# Mutating an antibody Fv against NPr

The target is phosphocarrier protein NPr from Alphaproteobacteria: MPTRRFEIVNEKGLHARASARFVETVELFDARARVARDGLVAEGDSLMGLLMLTASRGTTIEVEASGAEAEAMLDALGELIATRFGEEM

The starting Fv, with heavy (HC) and light (LC) chains each numbered sequentially: VH: QVQLQQSGPRLVRPSQTLSLTCAISGDSVTTIGAIWSWIRQSPSRGLEWLGRTFYHEEWYNDYAVSVKSRITVNPDTSRNQFTLQLNSVTPEDTALYYCARSSPSRGYFSSNYFEYWGQGTLVTVSS VL: QSALTQPASVSGSPGQSITISCTGTSSDARLRHDVNWYQQHPDKAPKVLLYEDSKRPSGVSSRFSGSKSGNTASLTISGLQAEDQADYHCSSKLRSNSWVFGGGTKLTVL

The predicted pose of the binder on its target:
């Protein structure tokens, strides 16, 4: 199962809007994402779960992917995070 | 111990709104990590998840695609309960309706199994 | 028709082991997420039997075990007893925030 680490770079971190965009991105793919921060785990398509991770700017999340499009999903998530979830800051 | 007590009418006419209430004891509707769902059961479709609400700084909802144009699930913090409203009902909405609470596992916030169930309310939609 | 397929019925004699399967029915209904199992006695609400594929809540007998491989989850009941006669439902999350149940399996204890 491919796994990648991403640093959160947008000012607000995985707050409600950013988490919603994360979920939307995961749902575009035939894949599953498990997202971890400091031993806490959430499914990548769970808004409530992602919010409870409390991943602020500067924190690193680990995303483990499975499924037919796992690598493509990880690529898209990396781009989403690197572009600050579409937020200016 | 968490207990869920349902109430509401058992007969609803077509085109009207089905409204059910689930009262919570032993927990709070605002408990972080708790998810409050409605599920129905019919002989033709079996168990069918309808929708949910949960609180994290604000209220969120998710609804099944099959009903999302007609459903609302509302919390009521003052009465520690949550409600189902299903608009424009037809006889195909006749079912045994359950409310349920999901609980996450410690450290795994997306575990979504229905641990506590209400007693069930049989709702008939007919003229 | 449910996105998760279960056999409509299974039967066994006291002391035997039986297995109930739960299979995704299409590429959109593949079992990528945790599978939960519920036991439902007549005129009762369902009761969670297994969660996260194979974990047992407190108070559930170790006679109940679960597994998942590929697109199929299995519930195994060993040492079958009369009180095991019930309906059994699998459940999982599919794409687009879709939580689904299998069609259910009626277990008869002979």
């Amino acid at each position: 199962m491919p796994t990648r680490r991403f640093e959160i770079v947008n000012e607000k971190g995985l707050h409600a809007r950013a988490s919603a965009r994360f979920v939307e991105t995961v749902e575009l793919f035939d894949a599953r994402a498990r997202v971890a921060r400091d031993g806490l785990v959430a499914e990548g398509d769970s808004l409530m779960g992602l919010l409870m991770l409390t991943a602020s700017r500067g924190t690193t999340i680990e995303v483990e992917a499975s499924g037919a499009e796992a690598e493509a999903m990880l690529d898209a998530l990396g781009e989403l995070i690197a572009t600050r979830f579409g937020e200016e800051m | 111990q968490v207990q869920l007590q349902q109430s509401g009418p058992r007969l609803v006419r077509p085109s009207q709104t089905l409204s059910l209430t689930c009262a919570i004891s032993g927990d709070s509707v605002t408990t972080i990590g708790a998810i409050w769902s409605w599920i129905r059961q019919s002989p033709s479709r079996g168990l069918e998840w309808l929708g949910r609400t949960f609180y994290h700084e604000e209220w969120y909802n998710d609804y099944a695609v099959s009903v999302k144009s007609r459903i609302t699930v509302n919390p009521d913090t003052s009465r520690n309960q949550f409600t189902l409203q299903l608009n424009s009902v037809t006889p195909e909405d006749t079912a045994l309706y359950y409310c349920a609470r999901s609980s996450p596992s410690r450290g795994y916030f997306s575990s979504n199994y229905f641990e506590y169930w209400g007693q069930g309310t049989l709702v008939t939609v007919s003229s | 028709q449910s996105a998760l397929t279960q056999p409509a019925s299974v039967s066994g004699s006291p002391g035997q082991s039986i297995t109930i399967s739960c299979t995704g029915t299409s590429s959109d209904a593949r079992l990528r997420h945790d599978v939960n199992w519920y036991q439902q006695h007549p005129d009762k609400a369902p009761k969670v039997l297994l969660y996260e594929d194979s974990k047992r809540p407190s108070g559930v007998s170790s006679r109940f075990s679960g597994s998942k491989s590929g697109n199929t989850a299995s519930l195994t009941i060993s040492g079958l007893q009369a009180e095991d006669q019930a309906d059994y439902h699998c459940s999982s999350k599919l794409r687009s925030n879709s939580w689904v149940f299998g069609g259910g399996t009626k277990l008869t204890v002979l």

Every structure and binding effect described here is predicted by computer rather than measured.

## Mutant 1

HC Ser110 touches target Ala42 and hydrogen-bonds to Ser46 and the Glu43 backbone, while LC Ser96 grazes target Glu27. Is binding impaired by HC S110D with LC S96A?

No, predicted binding is preserved, and the starting design remains the reference. HC Asp110 keeps the Ser46 bond but loses Glu43, and HC Phe109 leaves target Leu53. The LC Ala96 backbone bonds to Glu27, perhaps compensating.

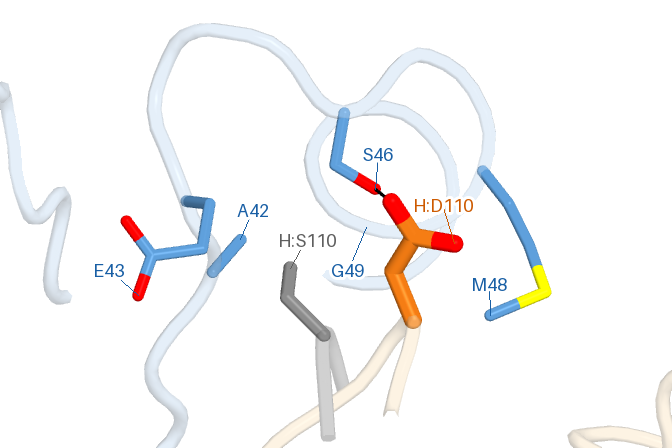
HC S110D near target Glu43 and Ser46, with the old side chain gray, the new one orange and target residues blue. In every panel, a dashed line is a polar contact in that particular model; some don't hold up in repeat predictions, and the text doesn't count them.

## Mutant 2

HC Gly33 brushes target Met48 and Met52, and HC Tyr60 rests against target Leu47 and Leu51. Should you expect HC G33L with HC Y60R to boost binding?

No, expect a steep decline. The complex cannot be modelled reliably, but a charge probably suits those leucines poorly, and HC Leu33 may lack room.

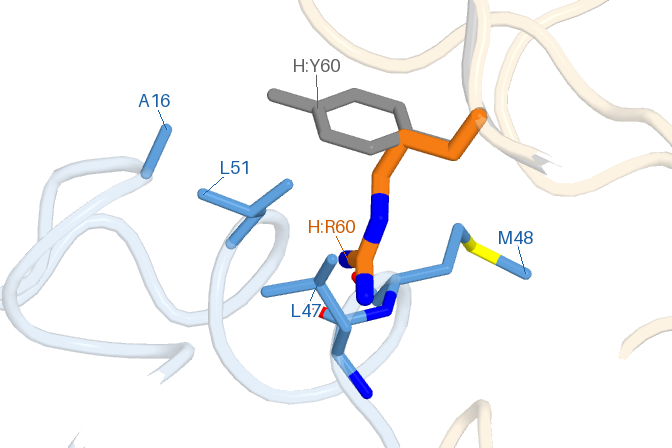
HC Y60R, overlaid on the reference pose, near target Leu47 and Leu51.

## Mutant 3

HC Tyr60 covers the target leucines, and HC Tyr108 lies against target Val41 and hydrogen-bonds to Glu43. Do HC Y60F and HC Y108L make the association less stable?

Yes, the predicted association is less stable, with no dependable structure. Both hydroxyls and one ring disappear, so lost hydrogen bonding or packing could be responsible.

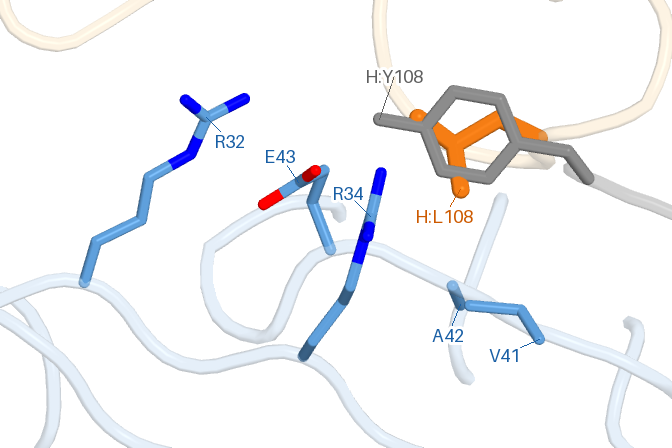
HC Y108L near target Arg34, Val41 and Glu43.

## Mutant 4

HC Ile32 touches target Met52, HC Phe54 touches target Met48, and LC Lys93 forms a salt bridge with target Asp45. Do HC I32L, HC F54M and LC K93Y undermine what the reference does well?

No, the mutant is predicted to keep pace, though it is not carried forward. HC Leu32 retains Met52, and HC Met54 spans target Met48, Leu51 and Met52. LC Tyr93 keeps a bond to the Asp45 backbone while LC Arg95 takes over the salt bridge. These changes may offset lost packing against target Leu47 and Leu53.

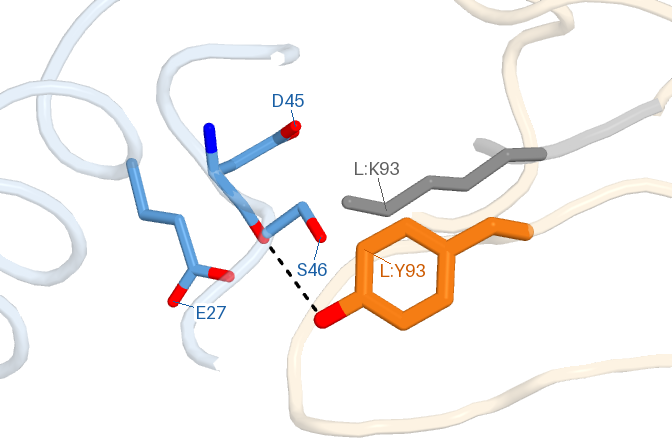
LC K93Y near target Asp45 and Ser46.

## Mutant 5

HC Gly33, His56 and Tyr60 border the target's helical patch of Leu47, Met48, Leu51 and Met52. Imagine a version differing only by HC G33Y, H56M and Y60I. How would its affinity compare?

Predicted affinity is far lower than the reference's. Its placement is uncertain, but the new side chains are largely hydrophobic, which suggests that shape matters here too.

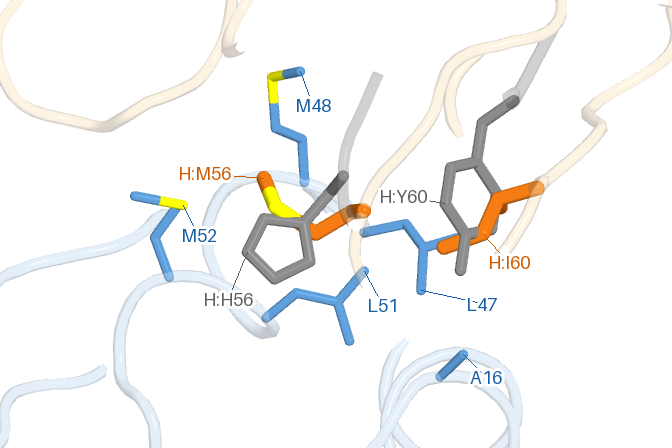
HC Y60I and H56M near target Leu47, Leu51 and Met52.

## Mutant 6

HC Tyr60 meets target Leu47 and Leu51, while HC Phe109 nestles among target Leu40, Met52 and Leu53. Is binding impaired by HC Y60T with HC F109N?

Yes, predicted binding is severely impaired. No trustworthy arrangement emerges, but smaller polar residues are probably poor substitutes for rings on these nonpolar surfaces.

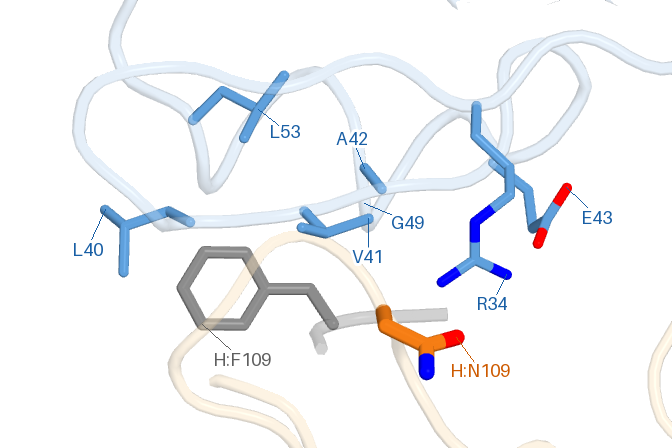
HC F109N, overlaid on the reference pose, near target Leu40, Val41 and Leu53.

## Mutant 7

HC His56 touches target Leu51 and Met52, LC His33 hydrogen-bonds to target Asp45, and LC Arg95 bonds to the target's Glu27 backbone. Should you expect a boost from HC H56M, LC H33D and LC R95W?

No, expect much weaker binding. The new contacts are unresolved, though LC Asp33 might repel target Glu43 and Asp45, and tryptophan removes a positive charge from this acidic neighborhood.

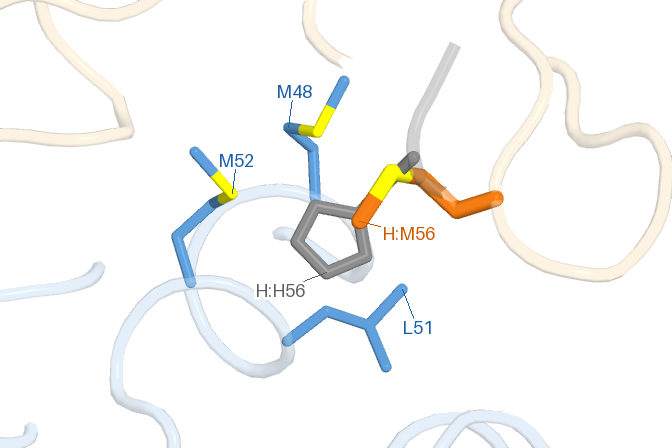
HC H56M near target Met48, Leu51 and Met52.

## Mutant 8

HC Gly33 skims the target methionines, HC Tyr108 engages target Val41 and Glu43, and LC Asn97 just reaches target Glu27 and Asp45. Do HC G33N, HC Y108L and LC N97Y destabilize the association?

Yes, it is predicted to be far less stable. Without a reliable structure, losing the HC Tyr108 contacts and adding bulk elsewhere both remain plausible causes.

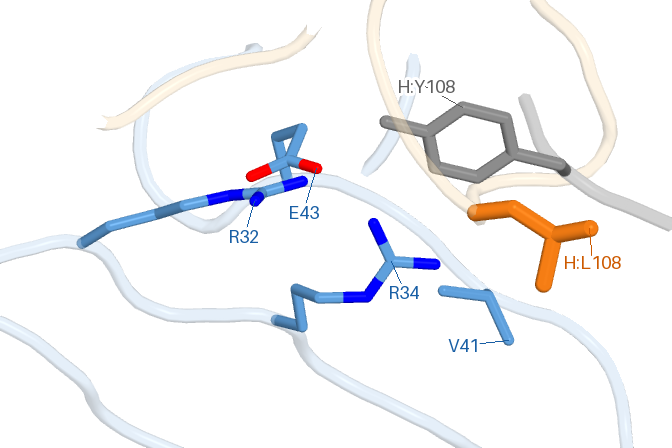
HC Y108L, overlaid on the reference pose, near target Val41 and Glu43.

## Mutant 9

HC Tyr108 and Phe109 lie along the target strand, where the Phe109 backbone pairs with target Val41. HC Phe114 makes no consistent contact. Do HC Y108I, F109P and F114T undermine the reference?

Yes, they undermine predicted binding and leave the geometry uncertain. Proline cannot donate a backbone hydrogen bond, and removing the rings may also reshape CDR-H3.

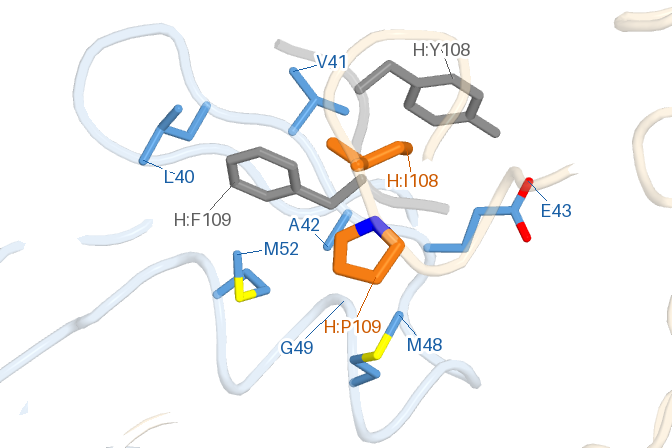
HC F109P and Y108I near target Leu40, Val41 and Glu43.

## Mutant 10

The HC Gly107 backbone pairs with target Val41, and LC Lys93 bonds to both the backbone and the carboxylate of target Asp45. How would affinity compare with just HC G107R and LC K93R?

Predicted affinity is higher, and this mutant becomes the reference. Both arginines preserve those bonds, with HC Arg107 also reaching target Leu40 and LC Arg93 reaching target Ser46. HC Pro104 replaces HC Ile32 against target Met52, and LC Arg95 bonds to the target's Val26 backbone. The added contact may explain the gain, but neither mutation is tested alone.

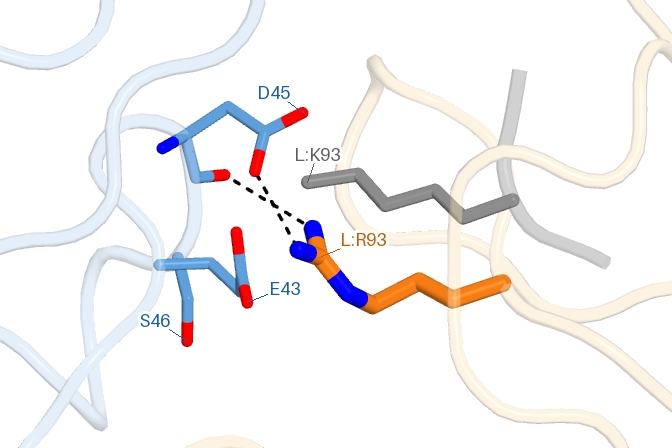
LC K93R near target Glu43, Asp45 and Ser46.

## Mutant 11

HC Tyr60 now touches target Ala16, Leu47 and Leu51, and HC Arg107 leans on target Leu40. Is binding impaired by HC Y60M with HC R107Q?

Yes, computed binding is greatly impaired. The contacts cannot be assigned, but flexible methionine may fail to reproduce tyrosine's flat packing surface.

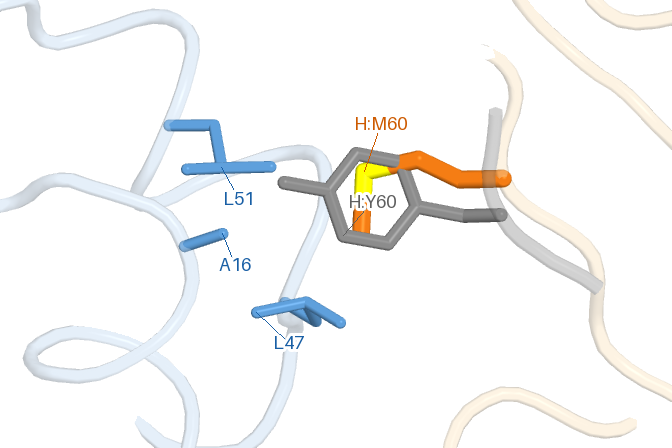
HC Y60M near target Ala16, Leu47 and Leu51.

## Mutant 12

HC Gly33 still grazes target Met48 and Met52, while HC Arg107 contacts target Leu40 and Val41. Should you expect HC G33E with HC R107S to boost binding?

No, expect a decline. HC Glu33 only brushes Met48, and HC Ser107 keeps the Val41 pairing but loses Leu40. HC Pro104 also leaves Met52, and LC Arg95 loses bonds to the target backbone at Val26 and Phe29. This sparser interface probably accounts for the drop.

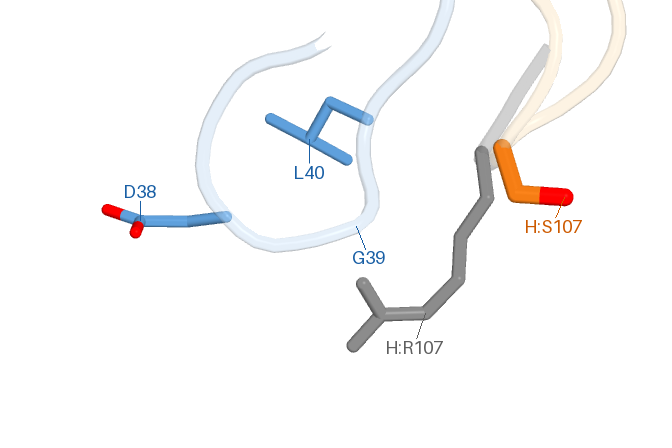
HC R107S near target Asp38, Gly39 and Leu40.

## Mutant 13

HC His56 and Tyr60 share target Leu51, and HC Ser110 bonds to the target's Glu43 backbone. Do HC H56F, Y60F and S110D make the association less stable?

Yes, predicted stability falls sharply, and no convincing complex emerges. HC S110D is tolerated in Mutant 1, which casts suspicion on the phenylalanines and their missing polar groups, although the surrounding sequence differs.

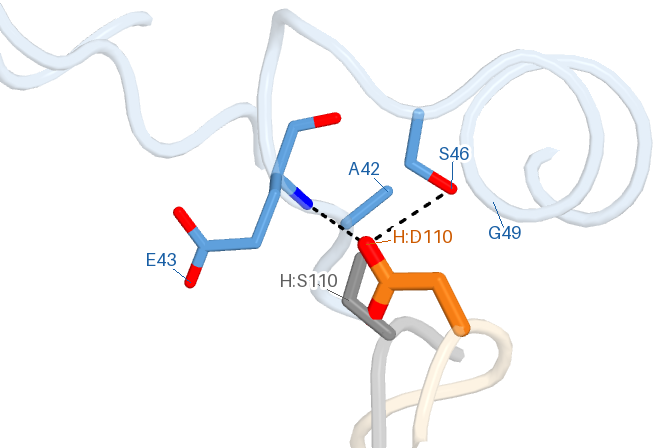
HC S110D near target Ala42, Glu43 and Ser46.

## Mutant 14

HC Ser110 touches and hydrogen-bonds to target Glu43, whereas LC Ala29 has no lasting target contact. Do HC S110G and LC A29V undermine the reference's strengths?

No, they are predicted to build on them, and both enter the reference. HC Gly110 only skims target Val41 and Glu43, LC Val29 gains no regular partner, and HC Phe109 picks up target Ala42. Glycine may let the loop settle, but the contacts do not fully explain the gain.

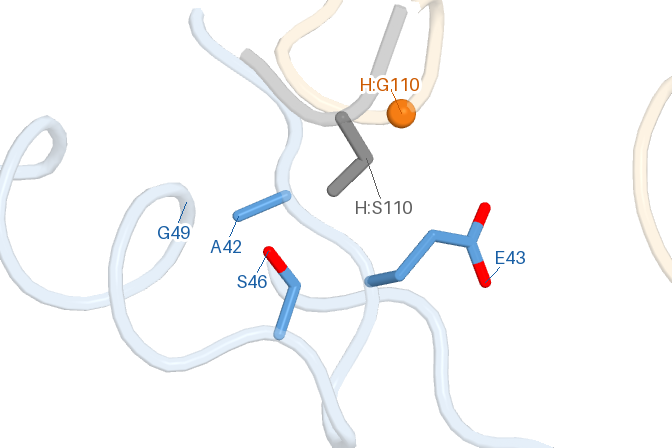
HC S110G near target Ala42, Glu43 and Ser46.

## Mutant 15

HC Ile35 touches target Met48, HC Arg107 contacts target Leu40 and Val41, and LC Arg95 touches target Glu27 and bonds to the Phe29 backbone. Imagine adding only HC I35A, HC R107Y and LC R95H. How would affinity compare?

Computed affinity is higher, and all three are kept. HC Ala35 retains Met48, HC Tyr107 keeps the Val41 pairing without Leu40, and LC His95 retains Glu27 without Phe29. A new bond from LC Asn97 to the target's Asp45 backbone may help, but the cause is unclear.

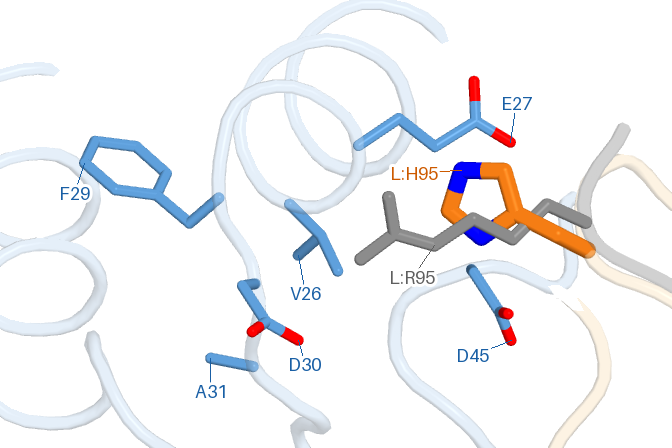
LC R95H near target Glu27, Phe29 and Asp45.

## What NPr wants from a binder

Mutant 15 is the best design overall and is predicted to bind far better than the start, through a confidently modelled interface. It carries HC I35A, G107Y and S110G with LC A29V, K93R and R95H: VH: QVQLQQSGPRLVRPSQTLSLTCAISGDSVTTIGAAWSWIRQSPSRGLEWLGRTFYHEEWYNDYAVSVKSRITVNPDTSRNQFTLQLNSVTPEDTALYYCARSSPSRYYFGSNYFEYWGQGTLVTVSS VL: QSALTQPASVSGSPGQSITISCTGTSSDVRLRHDVNWYQQHPDKAPKVLLYEDSKRPSGVSSRFSGSKSGNTASLTISGLQAEDQADYHCSSRLHSNSWVFGGGTKLTVL

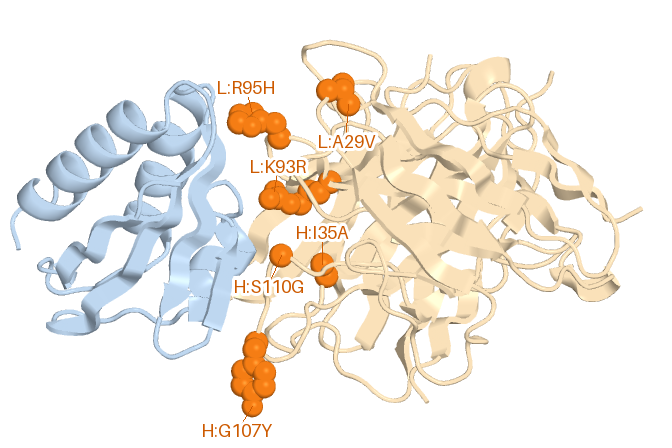
The final complex, with NPr pale blue, the Fv pale orange and side chains that differ from the start as orange spheres.

The predictions favor ring side chains over the target's hydrophobic helix: HC Tyr60 on Leu47 and Leu51, HC His56 on Leu51, and HC Phe109 on Met52 and Leu53. HC Phe54 covers target Met48, where methionine also appears acceptable.

Along the target strand, they favor backbone pairing of HC 107 and 109 with target Val41, and HC Tyr108 bonding to target Glu43. Improved designs carry a large residue at HC 107, and the best has glycine at HC 110. The target's acidic residues suit positive partners, with LC Arg93 meeting target Asp45 and LC Arg30 and Arg32 meeting target Asp30.

The predictions disfavor enlarging HC Gly33, putting an acid at LC 33, and replacing HC His56, Tyr60, Tyr108 or Phe109. Because every mutant combines mutations, each of these preferences is an inference.